How can a binder grip a surface where greasy side chains lie beside charged ones? It has to cover the former without leaving the latter buried and unpaired. That is the problem posed by this site on a glutamine amidotransferase type-2 domain-containing protein from Christiangramia sp. Our binder is a nanobody. All structures and binding effects described here are calculated, not measured.

Target sequence: MTEKRQPMMKDAVNAQKEFPHYVDCTSKRSFIGDINEHALFADGFDSAIVGYDASSYCVVYNYDKCLKVLMERDDMSYPEAHEFMEFNVVGAYVGDFTPIFVHTL

Starting nanobody: QVQLQESGGGLVQPGGSLRLSCAASGTTASLYNMGWYRQAPGKERELVASINIFSLELYAESVEGRFTISRDNVKNTLYLQMNSLKPEDTAMYYCRDFTRDSWGQGTQVTVSS

The predicted pose of the binder on its target:
Amino acid sequence: MTEKRQPMMKDAVNAQKEFPHYVDCTSKRSFIGDINEHALFADGFDSAIVGYDASSYCVVYNYDKCLKVLMERDDMSYPEAHEFMEFNVVGAYVGDFTPIFVHTL
Amino acid sequence: QVQLQESGGGLVQPGGSLRLSCAASGTTASLYNMGWYRQAPGKERELVASINIFSLELYAESVEGRFTISRDNVKNTLYLQMNSLKPEDTAMYYCRDFTRDSWGQGTQVTVSS
């Protein structure tokens, strides 16, 4: 499997420069997938993507936004969403490209 | 609470294909950590395939290359595409939600000439 197109990364950057409010969740996922074909994404959490790690190219998520997704989409309480994240998401090692979940200050 | 309903089982000749579906219903039915199990008469229930929240797939050695697990979170449905079926694949197939520790009631797959 090979990276086929650098123009897609270039096109996304150019679009952001011309239309500064045009940055959506799908755009981030597509961009990261183009630069790292092995990138792993948490299914259903695209709105929580921050970016990618410059060294490992792992996807980076905002933890609190992940909680918001669980609470809004799956009707979880805050303690339920927190427990789900701790037992099913954050602690899971799934190889070299295990996504990173960060708290922002 | 989620309820799981399997469908798509049946009788098929060796070498044939079937697609199993597992529809999730309830107030919120998003699928995250899911699996397919099977149980042949007189045998223990065994994991056939699983898919996690990162869309990583694991397969039993006996089905790798022939079966494909997939998930559609718009329809809240888990699938198992079974190709090149063998008599040894005859079993009751069950959907499991690992996150909620829930099971479906199963669908029978019978591979016979």

Numbering runs sequentially along each chain, without an antibody scheme. The target offers a hydrophobic patch (L40, F41, A42, V94, P99, F101), an acidic loop residue (D43), and helices bearing R73, D74 and F84. Every replacement is made in the nanobody, and each mutant is built from and compared with the current lead, initially the starting design.

Problem: What follows from I53→P with F54→S, both in CDR2?

Solution: The pair is predicted to impair binding severely, leaving no reliable pose. I53 had a backbone hydrogen bond with target D43 and rested on target F45 and F84, while F54 covered target A42, V94, P99 and F101. Proline constrains the backbone and lacks an amide hydrogen, and serine gives up the ring. Either could be responsible.

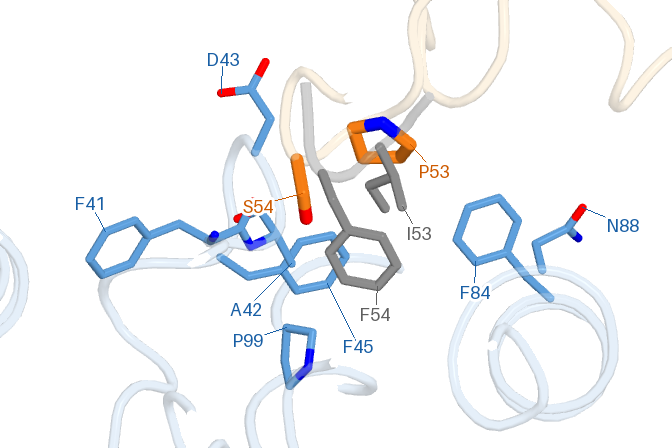
I53→P and F54→S laid onto the lead's pose near target D43, F45 and P99, with old side chains gray, new ones orange and target residues blue. Dashes in these pictures mark polar contacts in a single prediction; a bond that most other predictions lack is treated as absent in the text.

Problem: How does Y32→I in CDR1 fare alongside S55→K in CDR2?

Solution: Predicted affinity is lower, and the pose becomes uncertain. Y32 lay against target L70, D74 and F84 and hydrogen-bonded to target R73 and D74, bonds an isoleucine side chain cannot make. S55 only grazed target D43, and any help from lysine's positive charge is evidently insufficient.

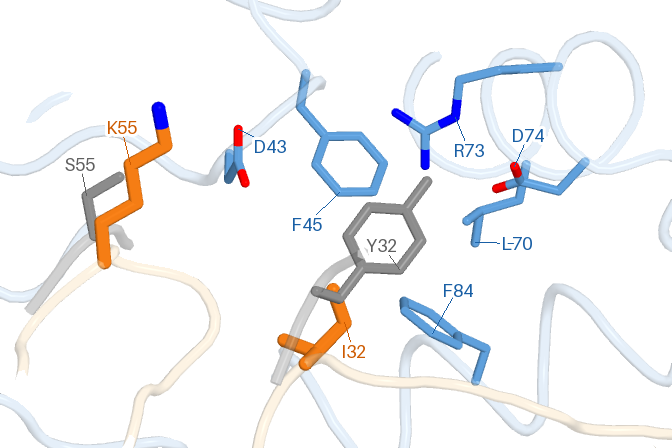
Y32→I and S55→K near target D43, R73, D74 and F84.

Problem: What about Y32→R with I53→Y?

Solution: The calculation strongly disfavors this mutant and finds no dependable pose. Arginine trades the ring at 32 for a positive charge near target R73 and D74, while tyrosine may crowd the space I53 filled beside target F45 and F84. Their effects cannot be separated.

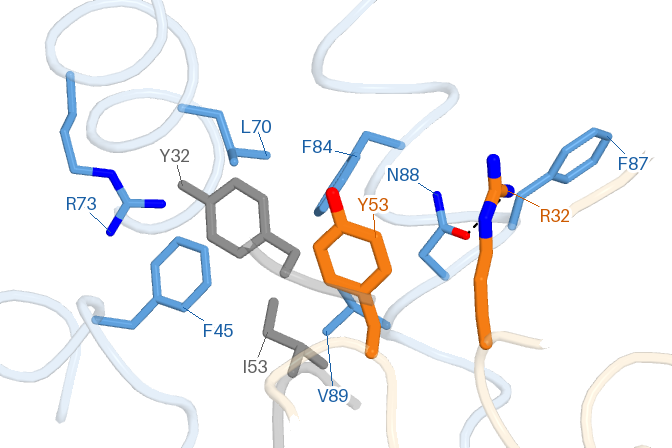
Y32→R and I53→Y near target F45, R73 and F84.

Problem: What does I53→R do alone?

Solution: Predicted affinity falls sharply, again without a trustworthy pose. A long, charged side chain probably cannot substitute for compact isoleucine against target F45 and F84, even with acidic target D43 nearby.

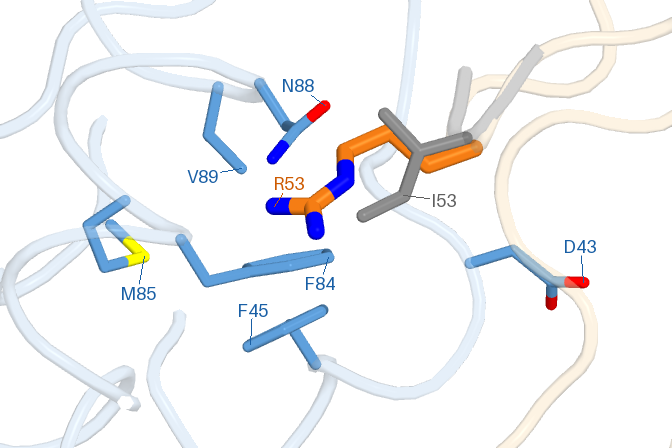
I53→R laid onto the lead's pose near target D43, F45 and F84.

Problem: How does the nanobody respond to N33→D in CDR1 with F54→Y?

Solution: The pair is predicted to improve binding and becomes the current lead. Y54 keeps target A42, V94 and P99, leaves F101, and reaches L40 and F41. N33 merely brushed target N88, D33 has no lasting contact, and binder T28 loses target D75. The repositioned ring is a plausible cause, though D33 may contribute.

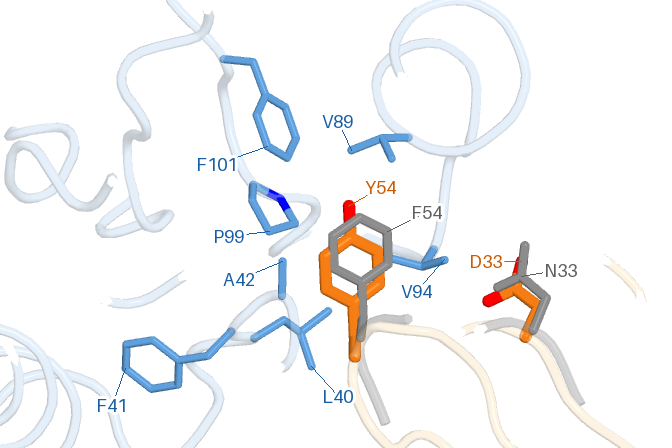
N33→D and F54→Y, with target L40, F41, V94 and P99.

Problem: What happens with L56→V in CDR2?

Solution: This replacement is disfavored by the calculation. Leucine touched target L40 and V94, whereas the shorter valine reaches only V94. Binder Y54 also loses target L40, gaining F101 and a hydrogen bond to the V89 backbone. Uncovering L40 may cost more than these gains repay.

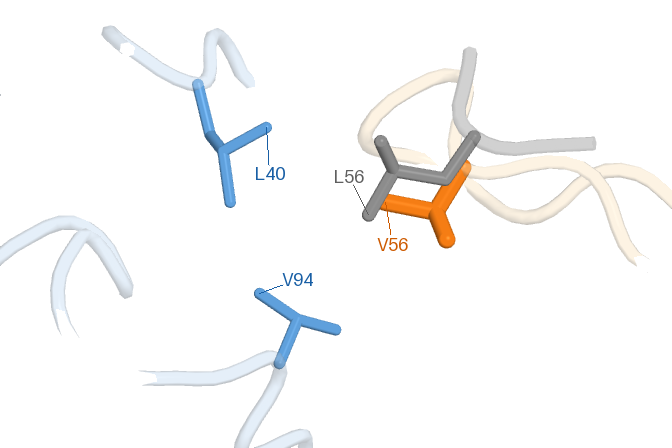
L56→V beside target L40 and V94.

Problem: What is the effect of S30→F in CDR1?

Solution: Predicted affinity is higher, and this mutant takes over as the current lead. Serine's hydrogen bond to target D74 gives way to a ring lying against target D43, G44 and R73. The broader contact seems to outweigh a small polar bond that water can replace.

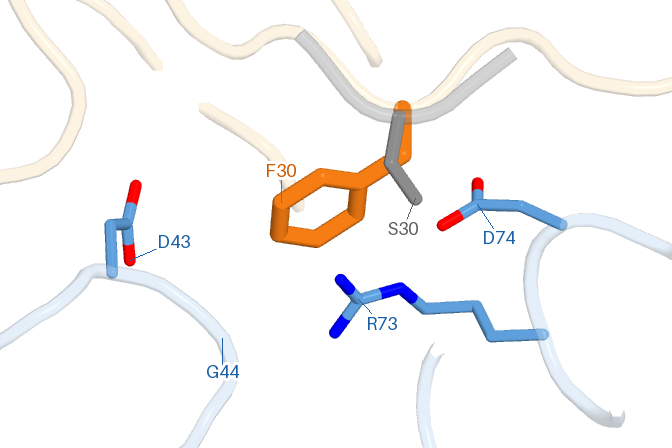
S30→F among target D43, G44, R73 and D74.

Problem: How does L56→Q fare?

Solution: The calculation favors it, so Q56 is carried forward. Like leucine, glutamine reaches target L40, but it exchanges packing on target V94 for a hydrogen bond to that residue's backbone. Binder I53 meanwhile shifts from target F45 to V89. Length combined with a polar tip appears to suit this edge of the patch.

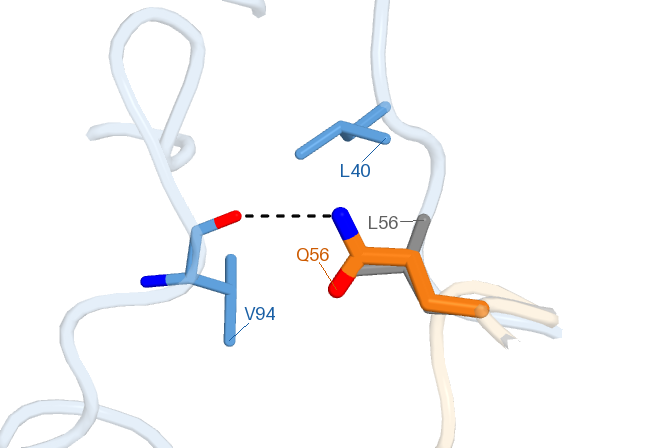
L56→Q beside target L40 and V94.

Problem: What comes of T28→S with Y32→H, both in CDR1?

Solution: Predicted affinity is about the same, and the current lead stays. T28 simply touched target D74, while S28 also hydrogen-bonds to it, backbone included. H32 keeps the bond to D74 and contact with target F84, but loses target F45, L70 and R73. Gains and losses may cancel.

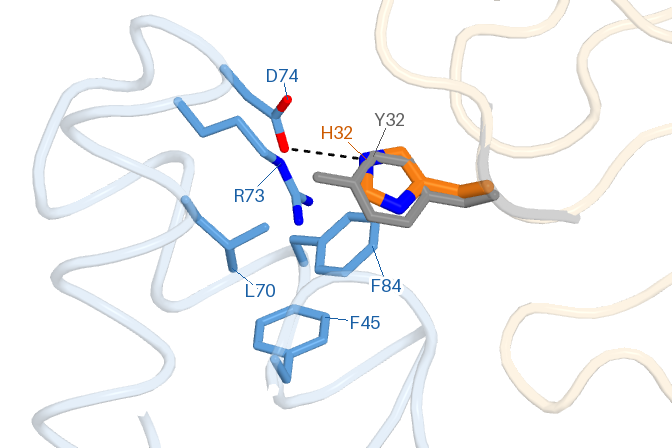
Y32→H near target L70, R73, D74 and F84.

Problem: What does Y54→F do together with T99→V in CDR3?

Solution: The combination is predicted to impair binding. F54 returns to target F101 and abandons L40 and F41, although binder Q56 adds packing on target V94. V99 rests on target F84 just as threonine did. The contacts point toward position 54, without excluding a cost at 99.

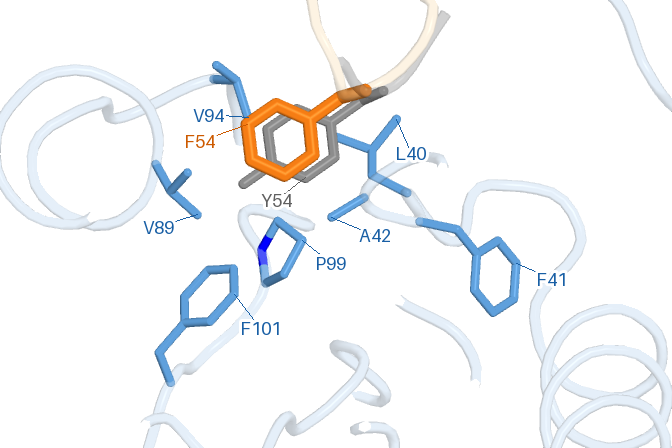
Y54→F among target L40, F41, V94 and F101.

Problem: How do T28→N and F30→R fare together?

Solution: The pair is favored by the calculation and becomes the current lead. N28 only skims target D74 and M76, where T28 sat against D74. R30 leaves target D43 and G44 to lie along R73 and D74. Attraction to D74 may help, but R73 brings a like charge close, and binder Y32 loses target F45, L70 and its bond to R73. The contacts do not readily explain the gain.

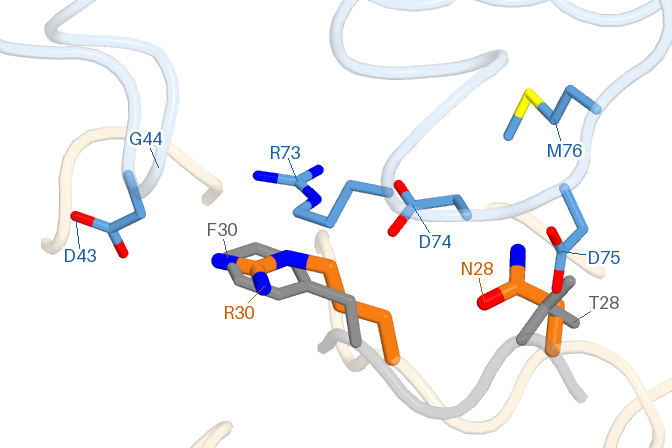
T28→N and F30→R near target R73, D74 and M76.

Problem: What follows from A29→S in CDR1 with Q56→V?

Solution: Predicted affinity is much lower. Neither residue at 29 holds a contact. V56 touches target L40 and V94 but cannot make glutamine's hydrogen bond. Binder Y54 slips from target L40 and F41 toward F101 and the V89 backbone, and binder R30 loses target D74. These losses seem to outweigh binder I53's added contact with target F84.

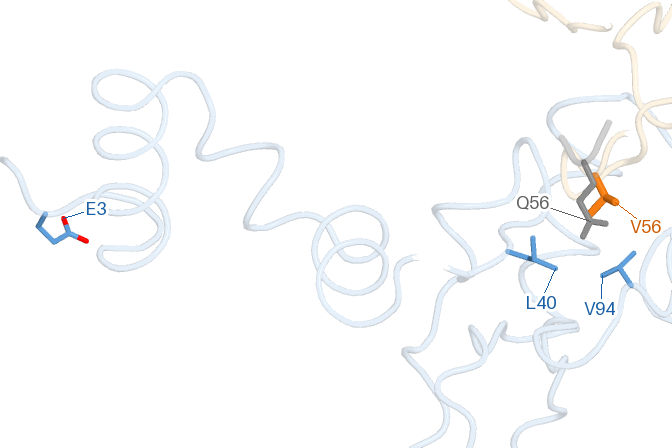
Q56→V near target E3, L40 and V94.

Problem: What about N28→Q with Y54→M?

Solution: These replacements are predicted to impair binding greatly. Q28, like asparagine, makes only glancing contacts around target D74. M54 retains target A42, V94 and P99 but misses L40 and F41, and binder Y32 regains its bond to target R73 without rescuing the mutant. A flexible chain probably covers the patch less well than a flat ring, though Q28 may share the blame.

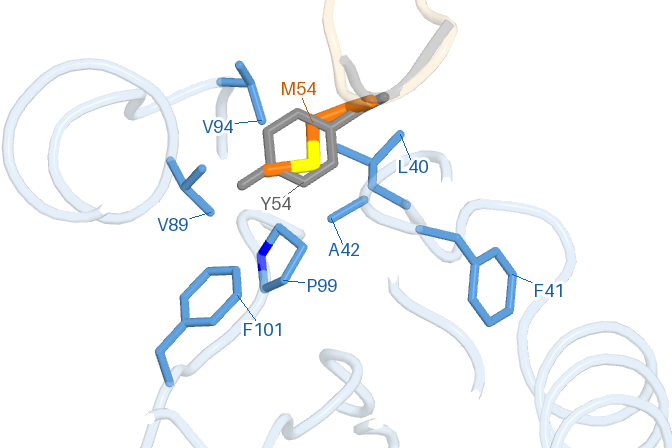
Y54→M among target L40, F41, V94 and P99.

Problem: How does Q56→Y fare with E57→H, also in CDR2?

Solution: The calculation disfavors the pair. Y56 meets target E3 and V94, giving up L40 and the backbone bond, while position 57 engages nothing before or after. Binder Y54 again trades target L40 and F41 for V89, and binder R30 loses target D74. The bulky ring at 56 may displace its neighbors.

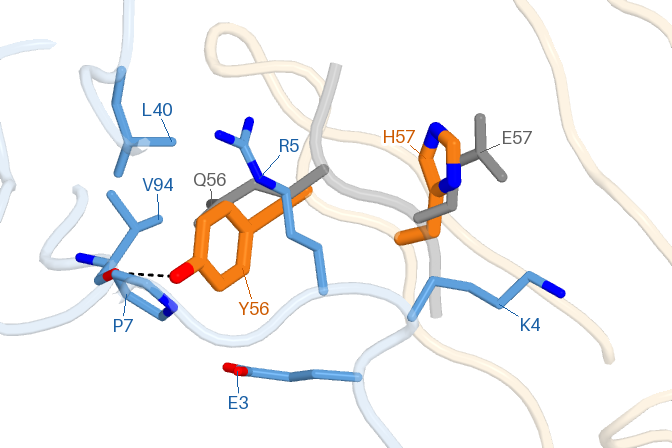
Q56→Y and E57→H near target E3, K4, L40 and V94.

Problem: What happens when E57→H accompanies L58→V in CDR2?

Solution: Predicted binding is essentially unchanged, so the current lead stands. Neither position has a persistent target contact in either design. This suggests that Y56 caused the previous mutant's loss.

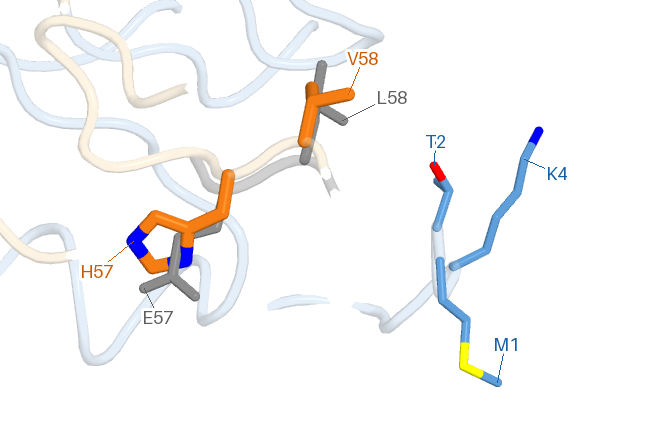
E57→H and L58→V with target M1, T2 and K4.

Problem: What does Q56→V do by itself?

Solution: Predicted affinity is lower. Valine touches target L40 but loses the bond to the V94 backbone. Binder Y54 and R30 lose the same contacts as when A29→S was present, so V56 suffices for that rearrangement. The earlier, larger drop hints at an extra cost from S29, which has no target contact to explain it.

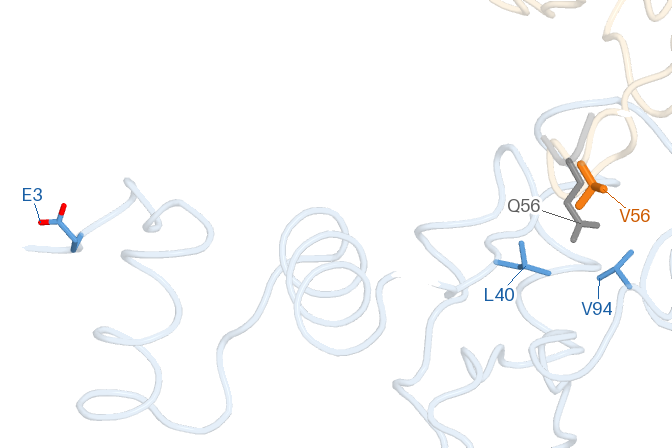
Q56→V beside target E3, L40 and V94.

Problem: What is the effect of E57→K?

Solution: The calculation is largely indifferent, and the current lead is kept. Neither glutamate nor lysine steadily touches the target, which probably explains why reversing the charge matters so little.

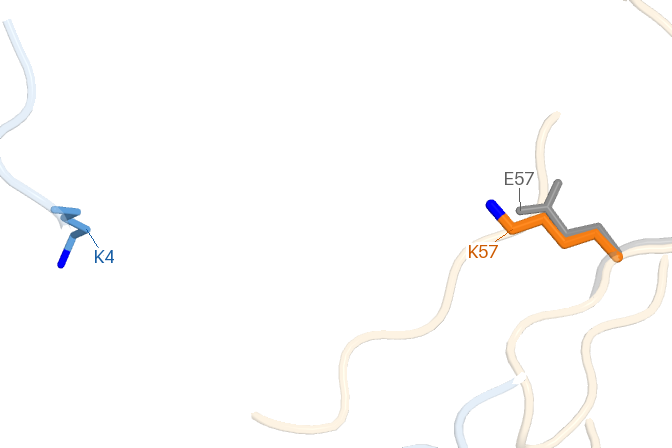
E57→K with target K4.

Problem: How does T27→K in CDR1 fare with Q56→H?

Solution: This mutant is strongly disfavored by the calculation. Position 27 stays clear of the target. H56 touches target V94 but loses L40 and the backbone bond, so a polar ring apparently cannot stand in for glutamine. Binder Y54 moves from target L40 toward V89, and binder R30 leaves target D74. An indirect cost from K27 remains possible.

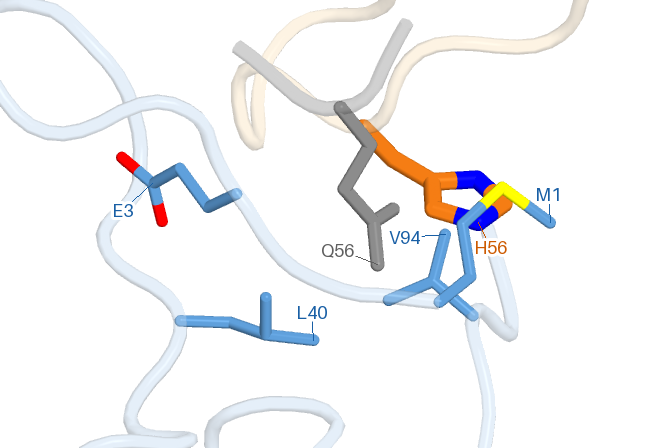
Q56→H near target E3, L40 and V94.

Problem: What comes of I53→H with Q56→F?

Solution: Predicted affinity drops steeply, and no credible pose remains. I53 supplied a backbone bond to target D43 and contact with V89, while Q56 engaged target L40 and the V94 backbone. Histidine may fit poorly at 53, and phenylalanine's side chain cannot hydrogen-bond like glutamine's, so either could contribute.

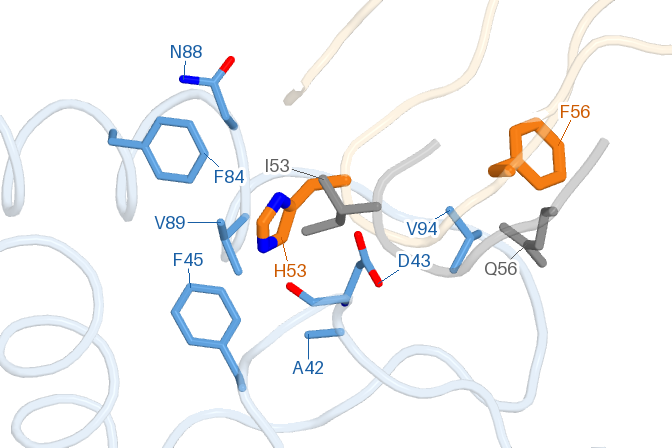
I53→H and Q56→F near target D43, F84, V89 and V94.

The best design overall carries T28→N, S30→R, N33→D, F54→Y and L56→Q. Its predicted affinity is far higher than the starting nanobody's, and its interface is modelled with confidence.

Final nanobody: QVQLQESGGGLVQPGGSLRLSCAASGTNARLYDMGWYRQAPGKERELVASINIYSQELYAESVEGRFTISRDNVKNTLYLQMNSLKPEDTAMYYCRDFTRDSWGQGTQVTVSS

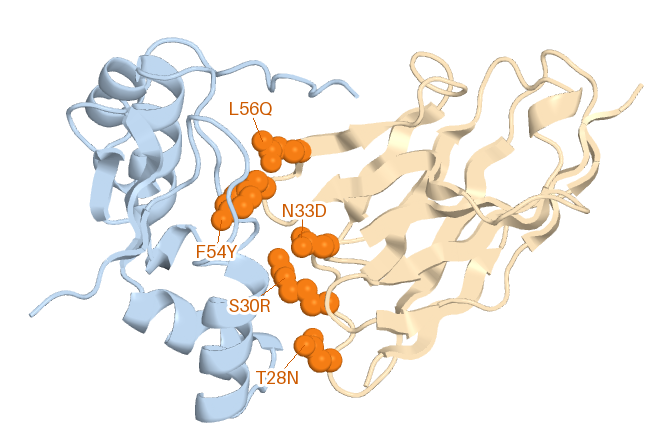
The whole final complex, with the target pale blue, the binder pale orange and side chains that differ from the start as orange spheres.

What does this target want from a binder? The predictions favor an interface centered on CDR2. Binder position 53 suits isoleucine, resting on target V89 with its backbone bonded to D43. Position 54 suits tyrosine, spread across target L40, F41, A42, V94 and P99. Position 56 suits glutamine, long enough to touch target L40 and able to bond to the V94 backbone. Binder S55 and framework R71 meet target D43 with a hydrogen bond and a salt bridge.

On the helical side, the predictions favor a polar ring at binder position 32, bonded to target D74 and lying against F84, which binder T99 also touches. Tyrosine serves, and histidine is tolerated alongside S28. Position 30 favors a large side chain against target R73, either phenylalanine or, together with N28, arginine. Positions 57 and 58 appear permissive.

The calculations argue against arginine at 53 and valine at 56. With less certainty, since these come in pairs, they also discourage proline or rings at 53, rings at 56, and losing the ring at 32 or 54. An added hydrogen bond is no guarantee: binder Y54 repeatedly gains one to target V89 while losing L40, and each such mutant is predicted to bind more weakly.